Student: The target is a DUF3805 domain-containing protein from Eubacteriales.

Target sequence: MLLKNENASIRLDFVSYEFPETEYGMDEYDKNWLQLRCTWVDEDGYTHKDSNACLLAQELAGMNAGLKVLAAGIKDRYDCDFISSDLSLFAWAEGELFRVYISFYLPNTMDGDDTAELNCTLTGPELKALIEDLDQACARFPERK

Starting minibinder: MSKEERFKKYDKELAQALKEGASKEELRRLLDEYQDFVEESGVSPGLVEKFYQLARRVEKKLQ

Computed backbone of the complex, before any changes:
Amino acid sequence: MLLKNENASIRLDFVSYEFPETEYGMDEYDKNWLQLRCTWVDEDGYTHKDSNACLLAQELAGMNAGLKVLAAGIKDRYDCDFISSDLSLFAWAEGELFRVYISFYLPNTMDGDDTAELNCTLTGPELKALIEDLDQACARFPERK
Amino acid sequence: MSKEERFKKYDKELAQALKEGASKEELRRLLDEYQDFVEESGVSPGLVEKFYQLARRVEKKLQ
Repeated sequence: MLLKNENASIRLDFVSYEFPETEYGMDEYDKNWLQLRCTWVDEDGYTHKDSNACLLAQELAGMNAGLKVLAAGIKDRYDCDFISSDLSLFAWAEGELFRVYISFYLPNTMDGDDTAELNCTLTGPELKALIEDLDQACARFPERK
Repeated sequence: MSKEERFKKYDKELAQALKEGASKEELRRLLDEYQDFVEESGVSPGLVEKFYQLARRVEKKLQ
């Protein structure tokens, strides 16, 4: 999924489950962590790349469902409810537009800016395109039972 | 409240305090409370690893 404003961009790629399904002793959390890869272009034009296994497959599905409810006008806001704080996403309707805040922790950052952070504004079609990307991610990474 | 909901609450409180530039004393207190919870509650190894990831961020600020 790609989010951008005039000055910066954040792309999150849904890469893999963190752990293979064949590993013994995994609980419902261990088998459902998703490795996300962040590509952040900051306001100074520098590109930061890092990975963090900070979102559960069921949480991806919940976020996608929440954004669909927002896009349909059923609710005027989506607030993430993730067990890890390393990813945050909030979205809300503002007239015919949608405001989005995202933050993502970059765990291998050696200095300064260890958190990708962005505010942007989406049109309805842009929010629908985001949801389509998340639909594909949900199809690739269903909750393991 | 389940242990997973309690984990989420502690994680959000510490992460928010770090983001807001809380004092070293406040960060130490929140980190210690969260660590005590993690040690007592029996949350899964995956959640323990997420705790350590945030704890490392906070420890950098406490240095």

All structures and outcomes here come from computed predictions, not measurements. What does R57I do to the binder?

Tutor: Predicted affinity decreases. In helix 3, R57 forms a salt bridge with target D86 and a hydrogen bond with T115. Isoleucine still rests against target Y105 and adds D114, but cannot make those polar links, which probably explains the loss. The starting design remains the parent.

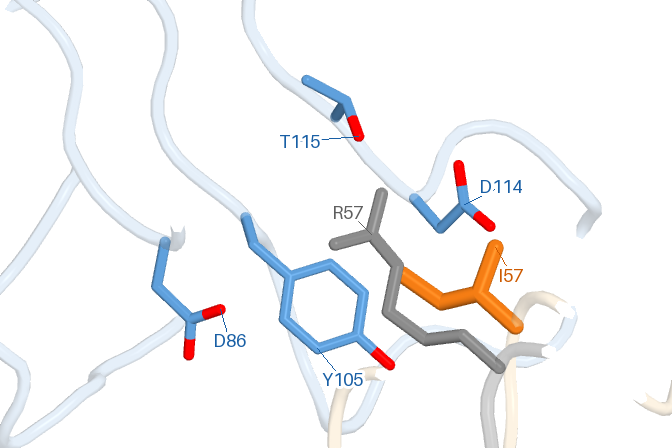
R57I beside target D86, Y105, D114 and T115, with the old side chain gray, the new one orange and target residues blue. Dashes in these pictures mark polar contacts in a single prediction; a bond that most other predictions lack is treated as absent in the text.

Student: What about K8V, in helix 1?

Tutor: It is strongly disfavored by the calculation. K8 lies along target D81, F82 and I83 and pairs its charge with D81. Valine presumably lacks the reach and charge needed, though the variant cannot be placed reliably on the target.

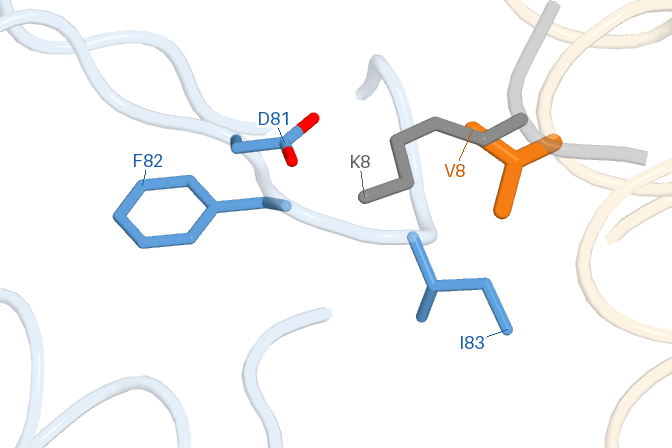
K8V with target D81, F82 and I83.

Student: And D11H, a turn further along?

Tutor: That is a large predicted loss. D11 hydrogen-bonds to both the backbone and side chain of target S85. Histidine engages target S84 instead, and binder K8 slips off target F82. The ring seems a poor substitute for a carboxylate at this loop.

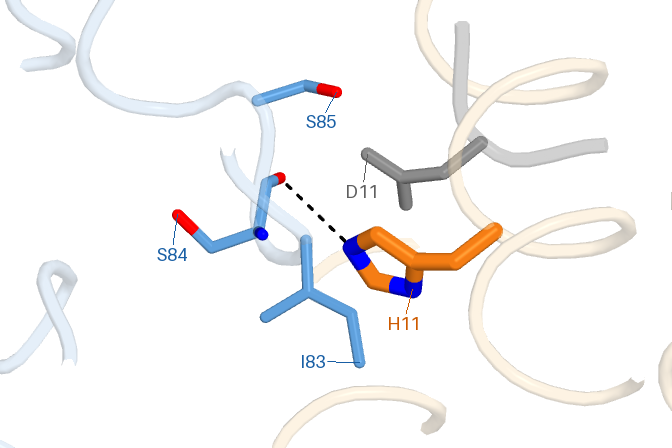
D11H beside target I83, S84 and S85.

Student: How does D11S compare?

Tutor: Computed binding is about level, so the parent stays. Serine still hydrogen-bonds to target S85, partly through its own backbone. That suggests bonding to S85 matters more here than negative charge.

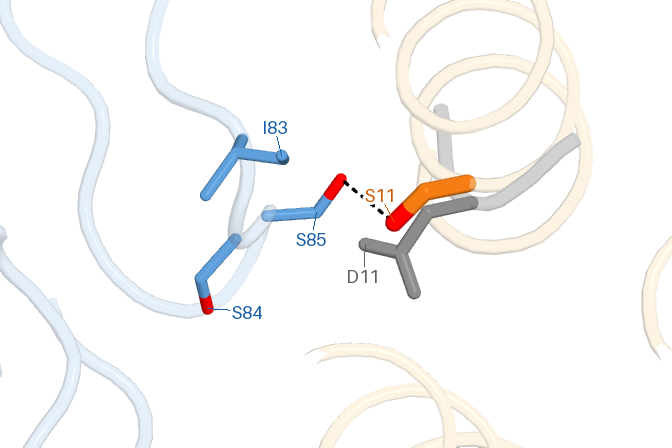
D11S with target I83, S84 and S85.

Student: What happens with E49R, in helix 3?

Tutor: Predicted affinity increases, and this becomes the parent. E49 has no stable partner, whereas arginine forms salt bridges with target E18 and D30 and leans on F19. A long, positive side chain likely suits this acidic patch.

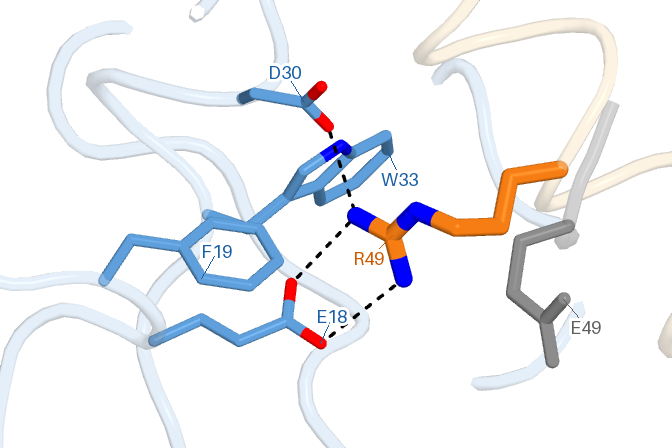
E49R among target E18, F19, D30 and W33.

Student: And E5K, in helix 1?

Tutor: The prediction hardly moves, and the change is dropped. Neither residue holds a lasting contact with the target. Binder K8 adds a hydrogen bond to the backbone of target D81, without evident benefit.

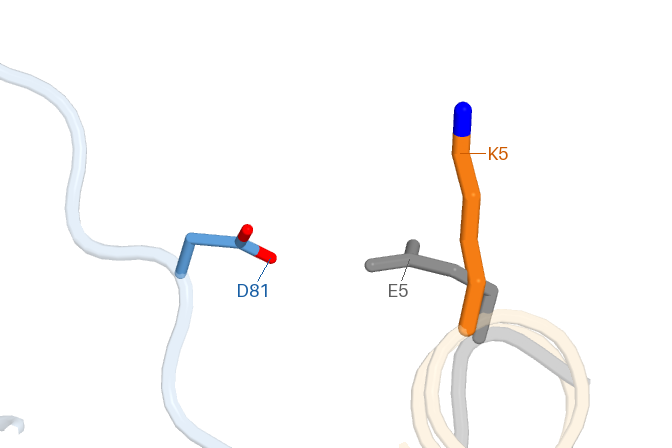
E5K with target D81.

Student: What does P45G do at the start of helix 3?

Tutor: Predicted binding is essentially unchanged, so P45 stays. Proline only grazes target D27, while glycine bonds to it through the backbone. Glycine's extra flexibility may offset that bond.

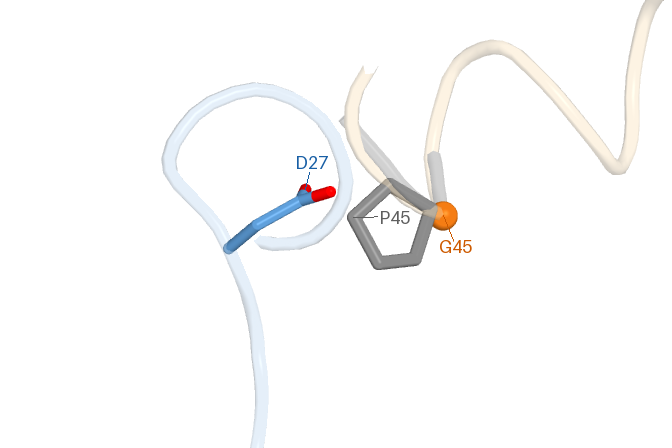
P45G beside target D27.

Student: How does D11E fare?

Tutor: It is favored by the calculation and carried forward. Glutamate keeps the hydrogen bonds to target S85 and also nestles against it. The added methylene may improve the fit enough to outweigh the nearby negative charge of target D86.

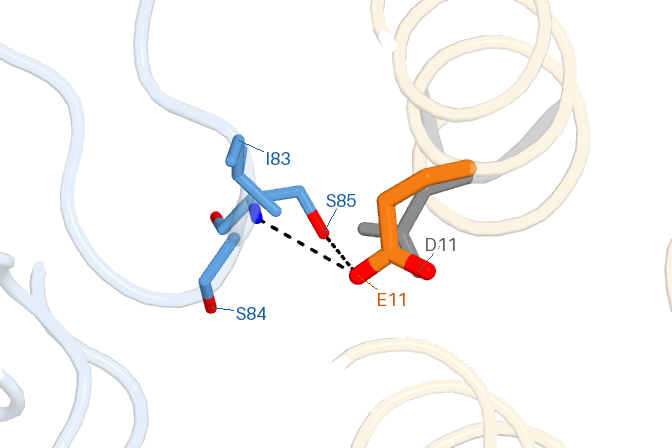
D11E beside target I83, S84 and S85.

Student: What comes of K8F+E11F+R57V?

Tutor: Computed binding goes down sharply, and no dependable bound arrangement emerges. The changes remove the side chains that bond to target D81, S85 and D86. Hydrophobic replacements cannot supply that chemistry, but this round cannot apportion the blame.

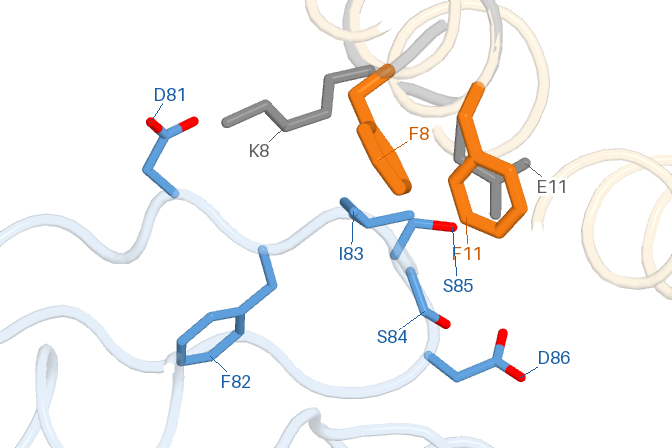
K8F and E11F laid onto the parent's pose, beside target residues D81 through D86.

Student: What about E4A, near the start of helix 1?

Tutor: Predicted binding is much weaker. E4 hydrogen-bonds to target Y29 and lies against both Y29 and I83, which alanine scarcely reaches. This parent appears to depend on those contacts.

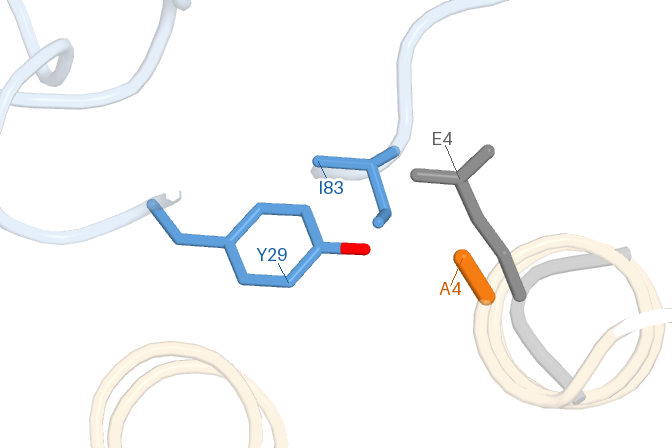
E4A with target Y29 and I83.

Student: And E4F?

Tutor: Another large predicted loss. Phenylalanine meets target Y29 and I83 but offers no hydrogen bond. The binder shifts, and its K19 loses a salt bridge to target E117, so the ring's bulk may disturb the wider fit.

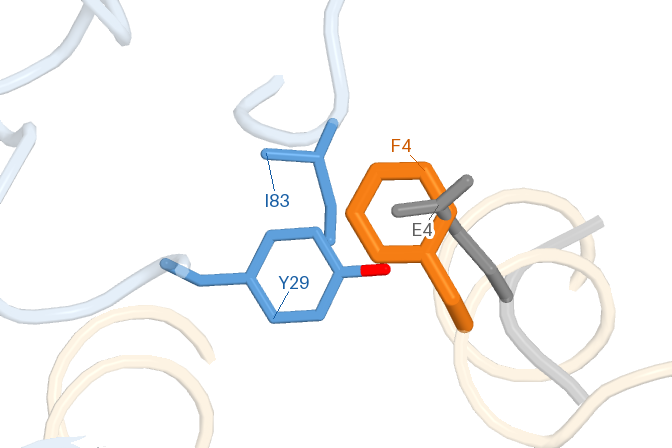
E4F beside target Y29 and I83.

Student: What does E11N give?

Tutor: Predicted affinity decreases steeply. Asparagine only brushes target I83, S84 and S85, and the hydrogen bonds to S85 vanish. Since aspartate and serine both make such bonds, shortness alone is no explanation; bonding geometry probably matters.

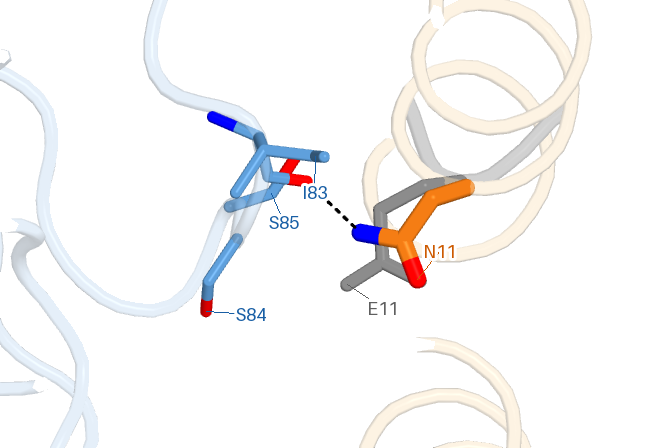
E11N with target I83, S84 and S85.

Student: How about E4Y?

Tutor: It is disfavored, though less severely than E4F. Tyrosine stays against target Y29 and I83, but its hydrogen bond goes to D27 instead of Y29. The bridge from binder K19 to target E117 again breaks, hinting that aromatic rings here carry a distant cost. E4 stays.

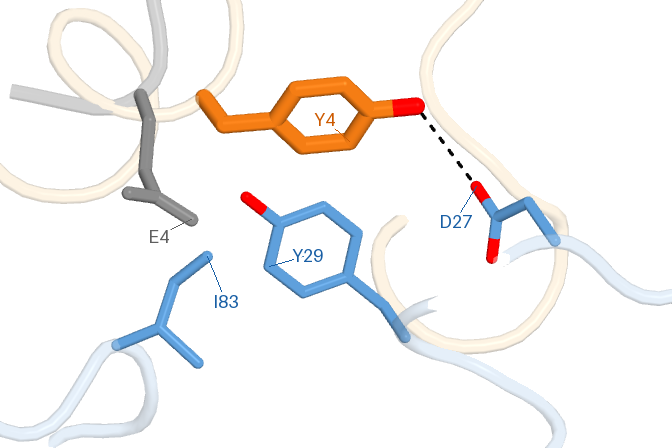
E4Y among target D27, Y29 and I83.

Student: What happens with K50V, in helix 3?

Tutor: Computed binding goes up, giving a new parent. Lysine lies against target W33 and bonds to the backbone of A53. Valine keeps W33 and adds target I83 and S84, so a compact hydrophobic group seems to fit this largely nonpolar spot. Binder R49 also rearranges, giving up target F19 and D30 for W33 and the A53 backbone.

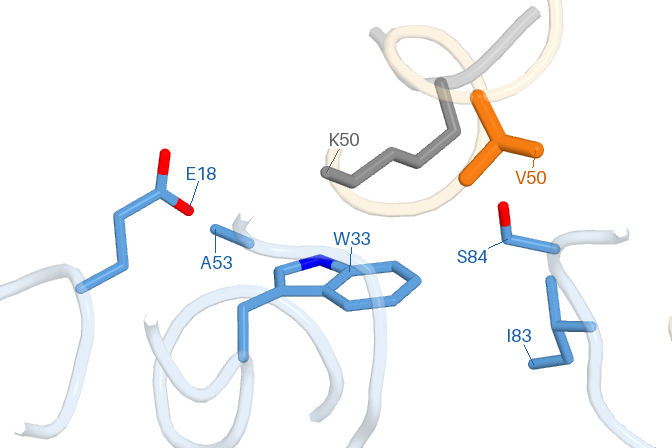
K50V among target E18, W33, A53, I83 and S84.

Student: And E40T+S44G+Q53N?

Tutor: Together they bring a predicted gain, and all are kept. Position 40, in helix 2, has no persistent target contact before or after. In the binder's loop, S44 rests on target Y29, while G44 just skims target D27. In helix 3, Q53 grazes target D86 and N53 has no regular partner. These contacts do not explain the gain, and no single change can be credited.

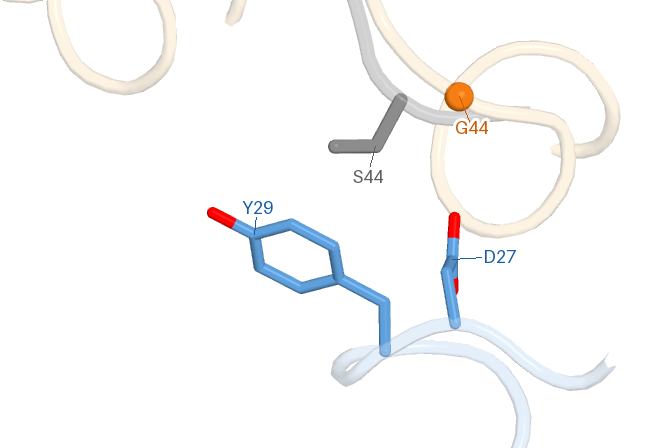
S44G with target D27 and Y29.

Student: What does E11L do?

Tutor: The calculation strongly disfavors it. Leucine settles against target I83 but cannot replace glutamate's hydrogen bonds to S85. Binder E4 and F7 lose their hold on I83, and K8 its bridge to target D81. The S85 bonds may help seat the whole of helix 1.

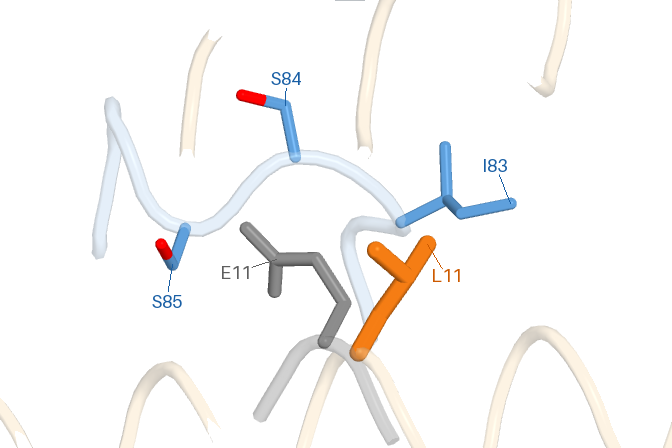
E11L beside target I83, S84 and S85.

Student: And E13A, in the same helix?

Tutor: There is no appreciable predicted gain or loss, and the parent stands. Neither side chain engages the target consistently, which likely accounts for the indifference.

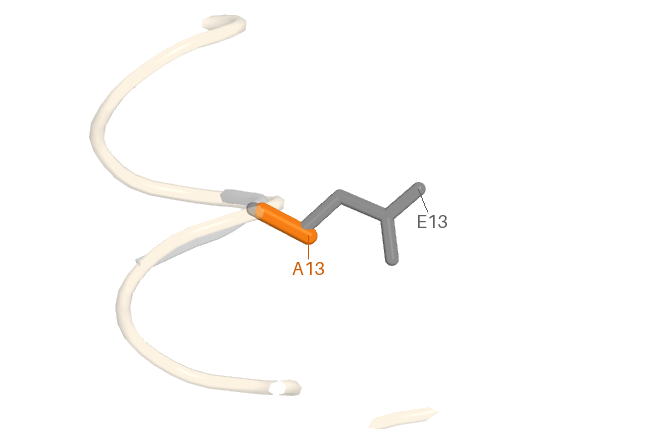
E13A, with no target residue close enough to be drawn.

Student: What does E4A do in the current parent?

Tutor: This time predicted affinity holds about steady, and the change is not adopted. Alanine loses the hydrogen bond to target Y29 and the contact with I83, yet still sits against Y29. The same change was very costly earlier, so the intervening changes may have made the binder less reliant on E4.

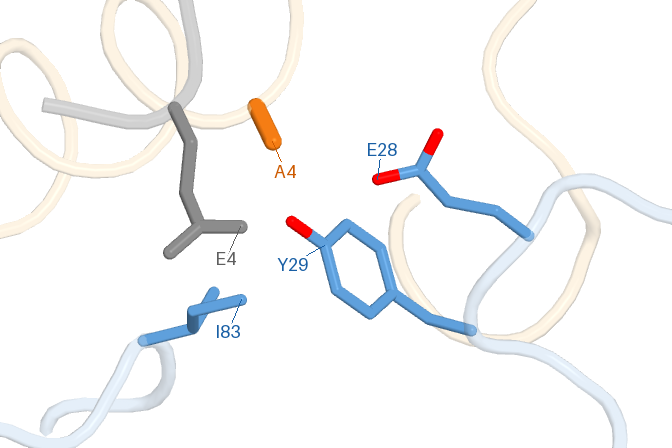
E4A with target E28, Y29 and I83.

Student: Which design comes out best overall?

Tutor: The one carrying D11E+E40T+S44G+E49R+K50V+Q53N, whose predicted binding is far stronger than the starting design's.

Final sequence: MSKEERFKKYEKELAQALKEGASKEELRRLLDEYQDFVETSGVGPGLVRVFYNLARRVEKKLQ

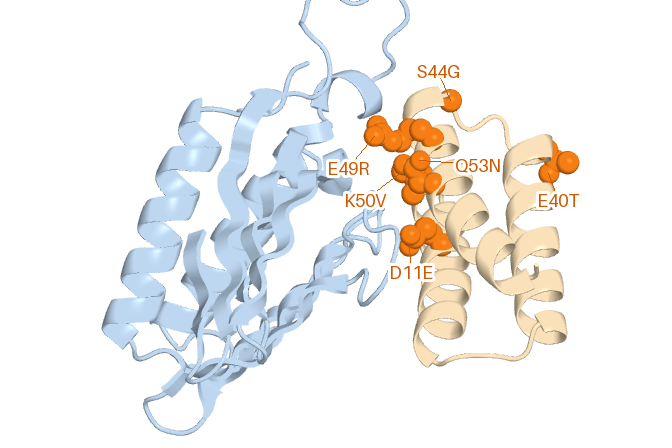
The whole final complex, with the target pale blue, the binder pale orange and side chains that differ from the start as orange spheres.

Student: So what does this target want from a binder?

Tutor: The predictions favor a nonpolar center surrounded by well-matched polar groups. Binder F7, L47 and V50 gather around target I83, with compact valine preferred to lysine at 50, where it also meets target W33.

On helix 1, they favor lysine at 8, reaching target D81, and a side chain at 11 that hydrogen-bonds to target S85, with glutamate the best of those tried. Glutamate at 4 suits target Y29, though its importance depends on the rest of the binder. Binder K12 and K19 pair with target D81 and E117, but like F7 and L47 they are untested.

On helix 3, the calculation favors arginines at 49 and 57, facing target E18 and D86. It argues against trading K8 or R57 for branched hydrophobic residues, placing aromatic rings at 4, or using histidine, asparagine or leucine at 11.